# Changing a nanobody's side chains against L-malyl-CoA lyase

The target is L-malyl-CoA/beta-methylmalyl-CoA lyase (citE1) from Haloarcula marismortui.

Target sequence: MTRLCRTFQTAPAAIPNDNSAKFLVSGLTSKGFQAPDWLVPDIEDGTAPSMKDEAVDNIIEHIPDHADDFAGDILPRVEWAYDDANARERGIEQVTRLAEAVGEELDGFVFPKVGRLDDVRDAAGVIADAERDAGLPEGTLEMAIILETAPGRSDLREICQYATDSRLSGLVFGPVDYTAELGGRTLDGERPRWDGLLEALSNETSAADIVAIGGPFDQLFHERAGVTYYNAEGYADQVAYEATIGIDGSWSLHPKQTEQANRIHMPTVEEMERDLHKIESFNEAKREGTGAVVVDGQMVDEATYKNFANTVKTVRAIDETHPAQTEAYYDDDLLARARDVELIFG

Starting nanobody, numbered sequentially rather than by an antibody scheme: QVQLVESGGGMVQPGGSLRLSCAASGFTFSSYEMSWVRRAPGKGPEWVSYISESGGSTSYADSVKGRFTISRDNAKNTLYLQMNSLKPEDTALYYCARGFTWYYRGTYRYGMDVWGQGTQVTVSS

Predicted starting complex, target first:
């Protein structure tokens, strides 16, 4: 089952401000292309150590007020670490409290710093226990994990294979913690690229039919003469690269990043027109008893048709969740064709 | 749709005063820090002043401290800059900017994520 996640937006669940839930509420009320597919209320690295309890309280207070109007999925990031029993204990408490109080409004949880497969199984067990204790149906709450440890990287394939019959639905890359664990360094502004890891992530998650999400881009702003500017170019470059290698979604730290990533991960107008034309031509030929046709110099048969159908399925998934986005991005006529075309193979 | 619209600029002699306004719409104004930024002819942008969500905390660039006063009226969704004792070097296009502060990996970060189109202030004899 394909999960829609062009954007994985973390939002601090508490900040030291008179309105400590400011960014949580901003995420829950986002509109248009700033609305993420996954909103991640962040108790972990997005919230100061002294504010973890307030972060949980804010989620419990604000989720019920906004969840019915939020179109995407809501998956809080709890505390966890494969090698830190205290972090695991705090994470278990956070999952338990959140599932009890707002489990009907949540879609799942994000676990950081997971270890090998056994640690991933332990995290899934925490969710299962919390569902049972809260009276939620088994499998109600999904799990995503952040791949950011050496043991987790070592078990990447095994973890993805585990996902085929479990609540695990996505893997997210965490470059900062990963680099630190390996003893790597950022020298003079030069960050490790980790392209080989991203390619492996794309491959293994595709094999398991789950979501791969790239790491954050934390250079959100340029500074010049004491004034800050949003770094649109830097983020767009990273998101484009991720899309090129088959990463399904991008990590966002800000609504402007969410807008860029949502747009970049849309099938382009050109891709849509091309693939719809091939689907429509094949459908007409099928009605006339032909099993394959040549369209624009390319043979379209059952096997290649499925590639074009994926474009339409992606647009339909976005359209179901965020019709305001598809209506703004595509012409009315093109969108109507995508909504209406029969997908004979799929 | 988020919008910031500045007004109140104009031509004034040295020593004079002007009051700039910025009308905000499309967002919950009282939830955001705000700033004024200016761009003099042939120069890059220069931060001028900051005000917190409630208006309880303000700060100013050294070049304007004591002469300029930032304020806000959250009931009217309006930001103000009272500019007194104006000097020729205050000549610039003045922008209203919405602040954005967030916590990431142990660090608070501040940026300005929405800007107005600016209002021109010209100080000359």
């Amino acid at each position: 089952m394909t999960r829609l996640c062009r954007t994985f937006q973390t939002a601090p669940a508490a900040i030291p401000n008179d309105n400590s839930a400011k960014f949580l509420v901003s995420g829950l009320t986002s509109k248009g292309f700033q609305a993420p597919d996954w909103l991640v209320p962040d108790i972990e690295d997005g919230t100061a150590p002294s504010m973890k309890d307030e972060a949980v309280d804010n989620i419990i207070e604000h989720i019920p007020d906004h969840a019915d109007d939020f179109a995407g999925d809501i998956l809080p990031r709890v505390e966890w670490a494969y090698d830190d029993a205290n972090a695991r204990e705090r994470g278990i408490e956070q999952v338990t409290r959140l599932a009890e109080a707002v489990g009907e409004e949540l879609d799942g949880f994000v676990f950081p710093k997971v270890g090998r497969l056994d640690d991933v199984r332990d995290a899934a067990g925490v969710i299962a226990d919390a569902e049972r204790d809260a009276g939620l149906p088994e499998g109600t709450l999904e799990m995503a994990i952040i791949l950011e440890t050496a043991p987790g990287r070592s078990d990447l394939r095994e973890i993805c294979q585990y996902a085929t019959d479990s609540r695990l639905s996505g893997l997210v890359f965490g470059p900062v913690d990963y680099t630190a664990e390996l003893g790597g360094r950022t020298l003079d502004g030069e960050r490790p690229r980790w392209d080989g890891l991203l390619e492996a992530l794309s491959n293994e998650t595709s094999a398991a039919d789950i979501v791969a999400i790239g790491g954050p881009f934390d250079q959100l702003f340029h500074e010049r003469a004491g004034v800050t500017y949003y770094n649109a170019e830097g983020y767009a470059d990273q998101v484009a690269y991720e899309a090129t290698i088959g990463i399904d979604g991008s990590w966002s730290l800000h609504p402007k990043q969410t807008e860029q990533a949502n747009r970049i991960h849309m099938p382009t107008v050109e891709e849509m027109e091309r693939d719809l034309h091939k689907i429509e031509s094949f459908n007409e030929a099928k009605r006339e008893g032909t099993g394959a046709v040549v369209v624009d110099g390319q043979m379209v048969d059952e096997a290649t048709y499925k590639n074009f159908a994926n474009t339409v399925k992606t647009v339909r998934a976005i359209d179901e969740t965020h019709p305001a986005q598809t209506e703004a991005y595509y012409d009315d006529d093109l969108l109507a064709r995508a909504r209406d075309v029969e997908l004979i193979f799929g | 749709q988020v919008q910031l619209v500045e007004s109140g600029g104009g031509m004034v002699q040295p020593g004079g005063s002007l009051r700039l306004s910025c009308a905000a719409s499309g967002f919950t104004f009282s939830s955001y820090e705000m700033s004024w930024v200016r761009r003099a002819p042939g120069k890059g942008p220069e931060w001028v002043s900051y005000i917190s969500e409630s208006g309880g905390s303000t700060s100013y660039a050294d070049s304007v401290k004591g002469r300029f006063t930032i304020s806000r009226d959250n009931a009217k969704n309006t930001l103000y800059l009272q500019m007194n004792s104006l000097k020729p070097e205050d000549t610039a296009l003045y922008y209203c900017a919405r602040g954005f502060t967030w916590y990431y990996r142990g660090t608070y970060r501040y940026g300005m994520d929405v800007w107005g189109q600016g209002t021109q202030v010209t100080v000359s004899s």

Every structure and outcome here comes from computation, not from measurement.

## Y110W

Y110, in the binder's CDR3 loop, only grazes target T228. Enlarging it to tryptophan is predicted to destabilize the complex, so the starting sequence remains the working design.

The larger ring adds just a glancing contact with target F221. Elsewhere, binder F100 gains contacts while P45, Y103 and M112 lose some, suggesting that the bulk shifts the interface without filling a pocket.

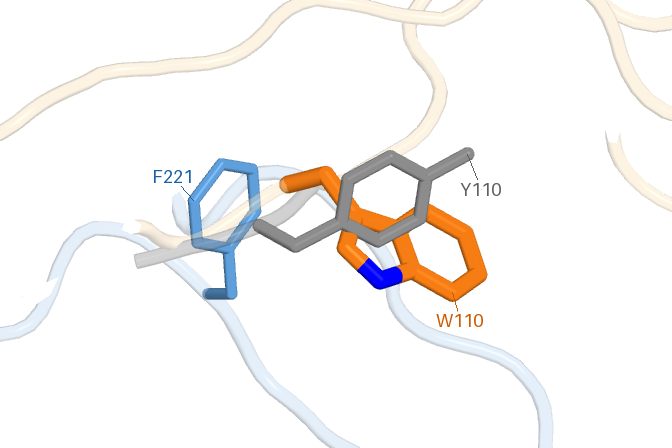
Y110W beside target F221, with the old side chain gray, the new one orange and target residues blue. Only one of the repeated predictions is pictured each time, with dashes for its possible hydrogen bonds; the text counts only contacts that most of the models share.

## T101Y/W102V

In CDR3, T101 brushes target F23, while W102 lies against F23, L220 and F221. With tyrosine and valine in their places, the design is predicted to bind far better and becomes the working design.

V102 sits against target L220 and H254, whereas Y101 only skims F23 and H254. Binder F100 gains target Y230, and binder R109 gains L220. A compact hydrophobic residue at 102 may let the loop settle, though neither change is tested alone.

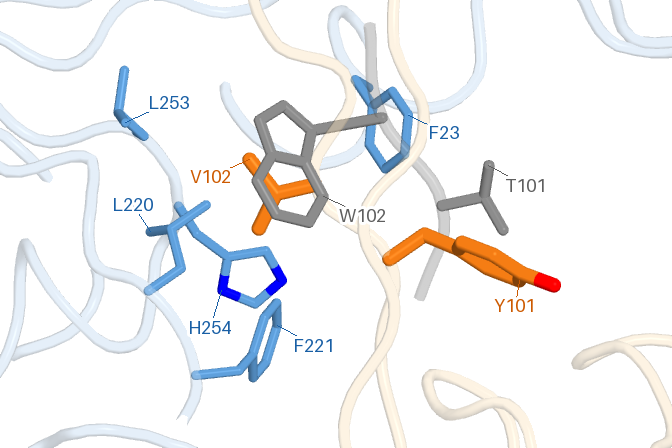
T101Y/W102V among target F23, L220, F221, L253 and H254.

## Y104F/R105K

Further along CDR3, Y104 rests on target D218 and L253, and R105 contacts V176 and forms salt bridges with D45 and D177. Two conservative changes leave predicted binding about the same, and neither is kept.

F104 holds the same partners, so the hydroxyl seems dispensable. K105 loses the salt bridges, perhaps offset by new hydrogen bonds from binder Y101 and Y108.

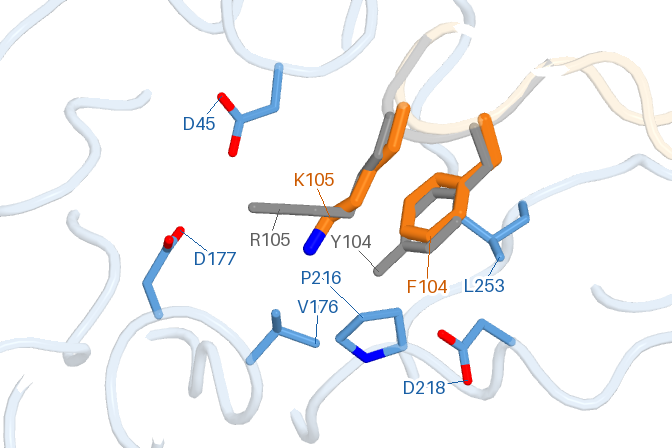
Y104F/R105K with target D45, V176, D177, D218 and L253.

## Y101T/Y103W

Binder Y101, lightly touching target F23 and H254, reverts to threonine. Y103, which covers target P12, I15, P16, F23 and G46, becomes tryptophan. The pair is predicted to stabilize the complex and is carried forward.

W103 covers the same hydrophobic patch and hydrogen-bonds to the G46 backbone. That bond could help, as could reduced bulk at 101, although binder E33 loses its salt bridge to target K22.

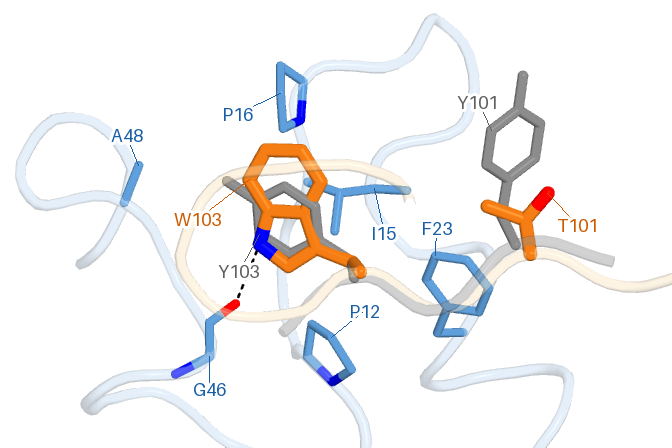
Y101T/Y103W near target P12, I15, P16, F23 and G46.

## S31Q/W103Y/M112L

S31 in CDR1 has no lasting target contact at this stage. In CDR3, W103 occupies the hydrophobic patch, and M112 makes backbone-to-backbone hydrogen bonds with target T228 and Y230. Changing all three is predicted to stabilize the complex slightly, giving a new working design.

Q31 finds no steady partner, Y103 keeps the patch without the G46 bond, and L112 preserves the backbone pairing. Binder Y108 gains contact with target P16, but the contacts do not clearly explain the small gain.

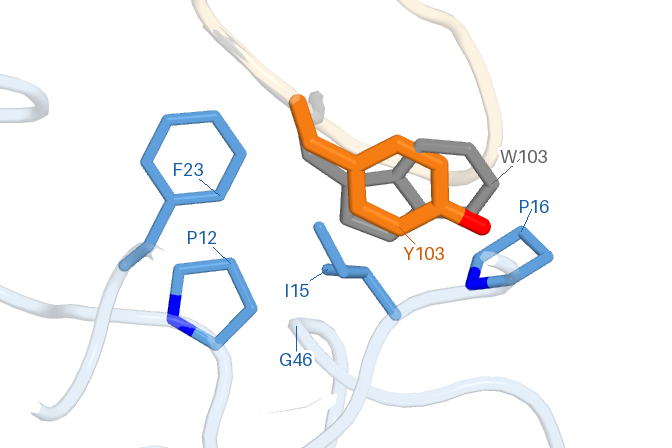
W103Y against target P12, I15, P16, F23 and G46.

## Q31R/P45R/S57T

Neither Q31 nor the CDR2 residue S57 holds on to the target, while framework P45 leans on target V227. Predicted binding is essentially unchanged by replacing them, and the working design stays.

R31 hydrogen-bonds to target T29, R45 grazes A225, V227 and Y229, and T57 has no steady partner. Looser packing at 45, and between binder D113 and target K256, may cancel the new bonds.

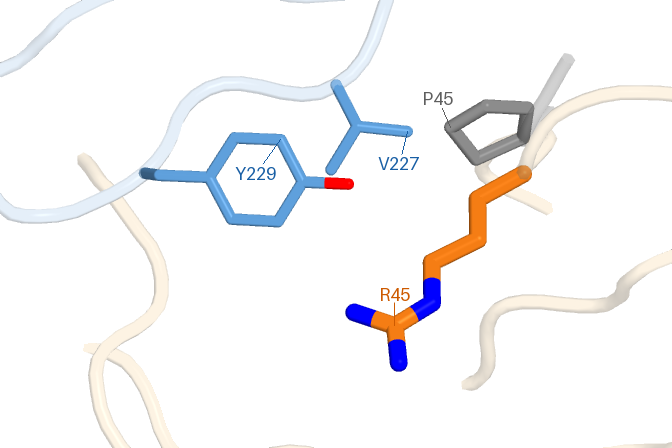
P45R next to target V227 and Y229.

## Y110T/L112M

Binder Y110 has only light contact with target F221 and T228, and L112 pairs with the backbone of T228 and Y230. The design with threonine and methionine here is predicted to bind worse and is dropped.

Both new residues keep those contacts, but binder V102 loses target L220, and D113 loses its salt bridge to target K256. Since tryptophan also fares worse at 110, tyrosine may be the size that supports the loop.

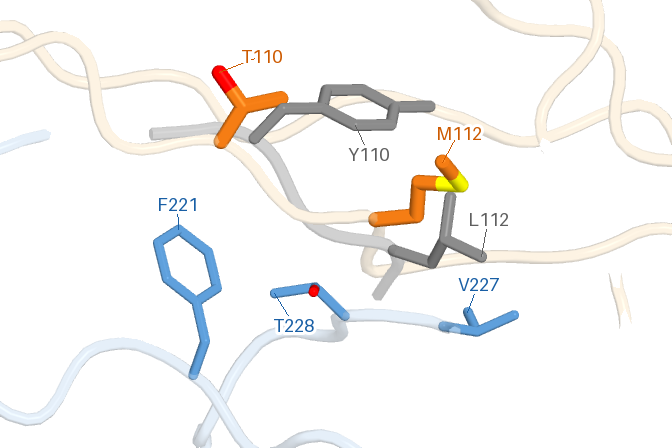
Y110T/L112M with target F221, V227 and T228.

## Q82L/L112M

Framework Q82, which has no persistent target contact, becomes leucine, while the backbone-paired L112 again becomes methionine. The prediction hardly moves, so both changes are set aside.

M112 retains the hydrogen bonds and adds packing against target T228. Backbone pairing appears to accept either side chain, which points to Y110T as the likelier problem in the previous design.

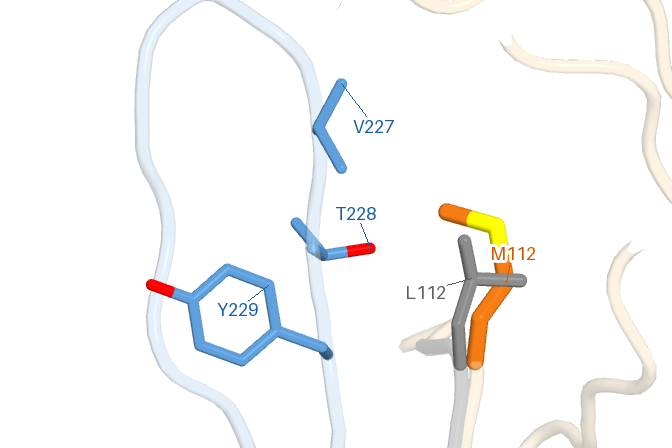
L112M along target V227, T228 and Y229.

## T101S/Y108M/D113Q

In CDR3, T101 skims target F23 and H254. Y108 lies on target I15 and P16 and hydrogen-bonds to the P16 backbone, while D113 contacts Y230 and forms a salt bridge with K256. Together, the changes are predicted to destabilize the complex greatly and are discarded.

S101 behaves much like threonine. M108 gives up the tyrosine's contacts for target F23, and neutral Q113 touches K256 without pairing with its charge. These losses at 108 and 113 are plausible causes, but their shares cannot be separated.

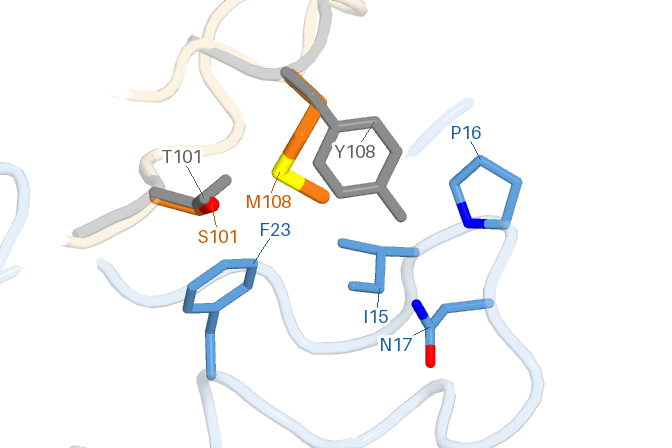
T101S/Y108M near target I15, P16, N17 and F23.

## Y32W

Y32 in CDR1 hydrogen-bonds to target Q34. With tryptophan here, the nanobody is predicted to bind about as well, and the working design keeps tyrosine.

W32 lies against target H254 and K256 instead, apparently trading a polar bond for packing of similar worth.

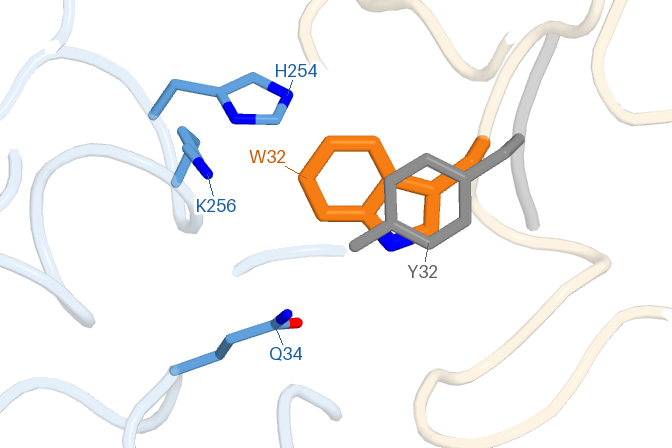
Y32W with target Q34, H254 and K256.

## Q31R/P45R/L112M

Binder Q31 lacks a steady partner, P45 rests on target V227, and L112 pairs with the target backbone at T228 and Y230. This regrouping of earlier changes is predicted to bind better and becomes the working design.

R31 brushes target T29, R45 lightly meets A225, V227 and Y229, and M112 keeps the pairing. These contacts do not explain the gain. Each change has appeared in a neutral design, so the combination may matter.

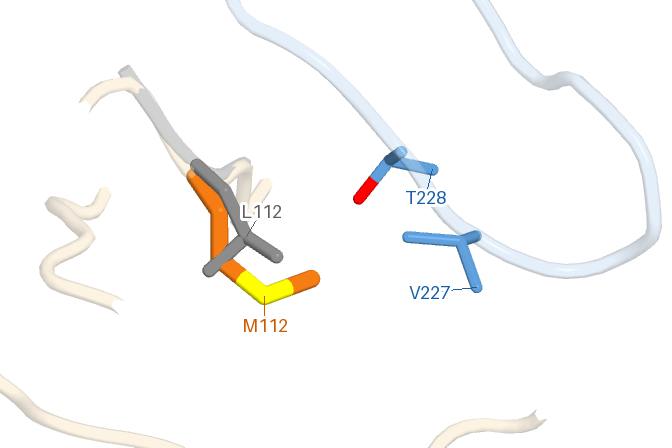
L112M beside target V227 and T228.

## R109V

R109 in CDR3 lies against target F221. Substituting valine has little effect on predicted stability, and arginine is retained.

V109 touches the same ring, suggesting that this contact relies on the side chain's hydrocarbon portion more than on its charge.

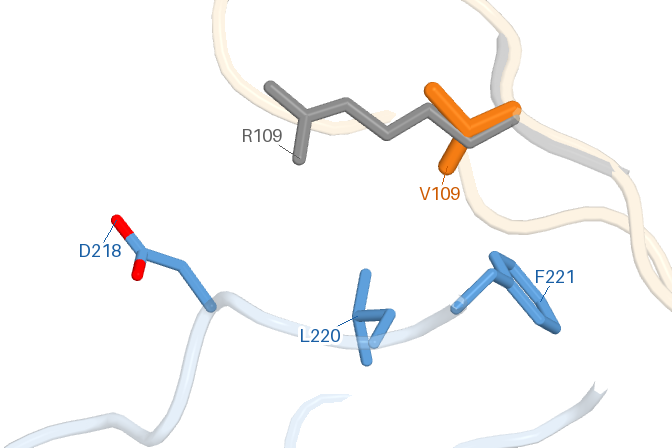
R109V near target D218, L220 and F221.

## Y32W/R109K

Binder Y32 still hydrogen-bonds to target Q34, and R109 contacts target F221. Changing them to tryptophan and lysine is predicted to stabilize the complex, and both are adopted.

W32 again moves onto target H254 and K256, while K109 stays on F221. Y32W alone is neutral in an earlier working design, so the benefit could come from lysine, from the pair, or from the changes adopted in between.

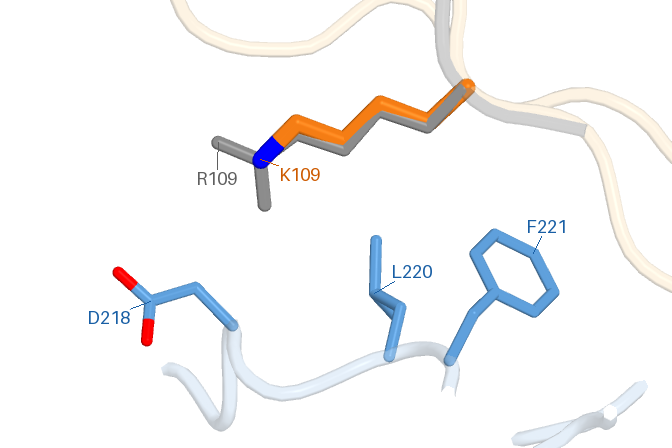
R109K near target D218, L220 and F221.

## R31Q/T101D/K109A

Binder R31 now hydrogen-bonds to target S26, T29 and S30. T101 grazes target F23 and H254, and K109 rests on F221. With all three replaced, the nanobody is predicted to bind worse, so the working design stands.

Q31 bonds only to T29, D101 contacts F23 and forms a salt bridge with target K22, and A109 still meets F221. Glutamine's shorter reach may contribute, as may binder Y108 losing its packing against target P16. New salt bridges, here also from binder E33 and R105, do not guarantee a better prediction.

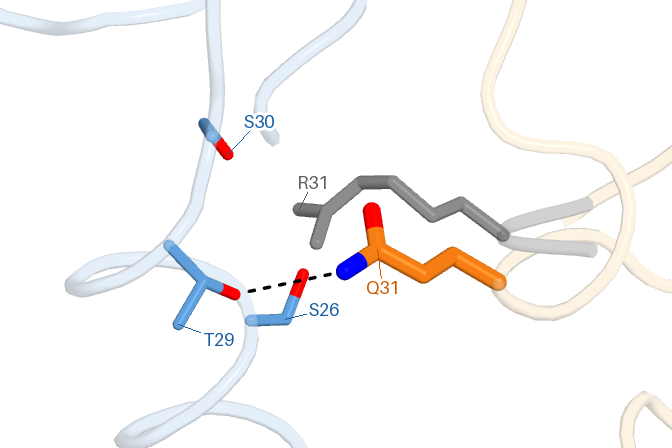
R31Q facing target S26, T29 and S30.

## G111L

G111 in CDR3 makes only faint contact with target F221 and T228. Leucine at this position is predicted to destabilize the complex and is not kept.

L111 does settle against target F221 and Y230, but binder F100, V102 and Y103 lose their contacts with F221, L220 and I15, respectively. Although other contacts form, the added side chain probably crowds a loop that fits better with glycine.

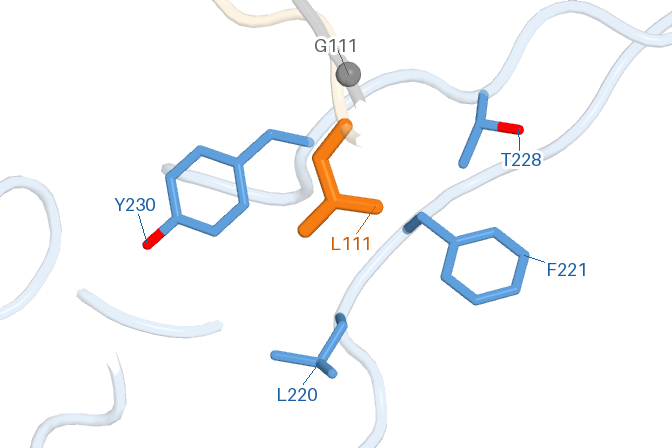
G111L among target L220, F221, T228 and Y230.

## The net changes: S31R/Y32W/P45R/W102V/R109K

The best design overall is the one reached with Y32W/R109K, and it is predicted to bind far better than the start. Positions 101, 103 and 112 have returned to their original residues.

Final sequence: QVQLVESGGGMVQPGGSLRLSCAASGFTFSRWEMSWVRRAPGKGREWVSYISESGGSTSYADSVKGRFTISRDNAKNTLYLQMNSLKPEDTALYYCARGFTVYYRGTYKYGMDVWGQGTQVTVSS

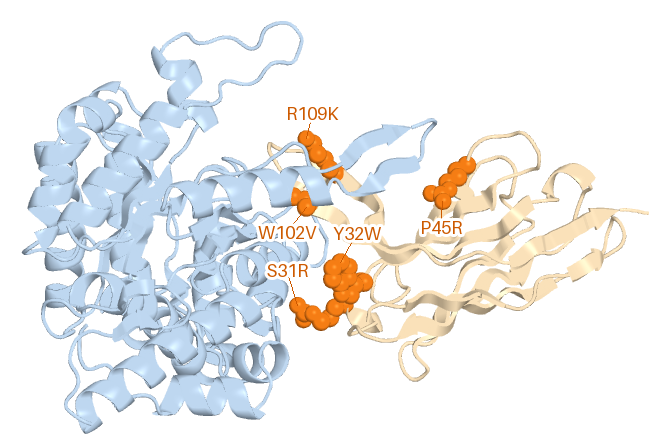
The whole final complex, with the target pale blue, the binder pale orange and side chains that differ from the start as orange spheres.

## What this target wants from a binder

In the confidently predicted final interface, CDR3 makes most of the contacts. The predictions favor designs with aromatic residues on the target's hydrophobic surfaces: binder F100 against F221 and Y230, Y103 over P12, I15, P16 and F23, and Y108 on I15 and P16. Position 104 accepts tyrosine or phenylalanine against target D218 and L253. At 102, a compact valine against target L220 and H254 accompanies the largest gain.

The favored designs also keep binder D113 paired with target K256, and methionine or leucine at 112 bonded through its backbone to target T228 and Y230. Position 109 is more tolerant, with lysine in the best design. Outside CDR3, a long, polar R31 reaches target S26, T29 and S30, W32 covers H254 and K256, acidic E53 pairs with K22, and framework W115 rests on V227 and Y229. R31, W32 and R45 appear in improved designs only alongside other changes.

The predictions disfavor bulk at 111, tryptophan and probably threonine at 110, and the joint removal of the ring at 108 and the charge at 113. They tend to favor preserving the fit of the whole CDR3 loop over giving any one residue extra contacts.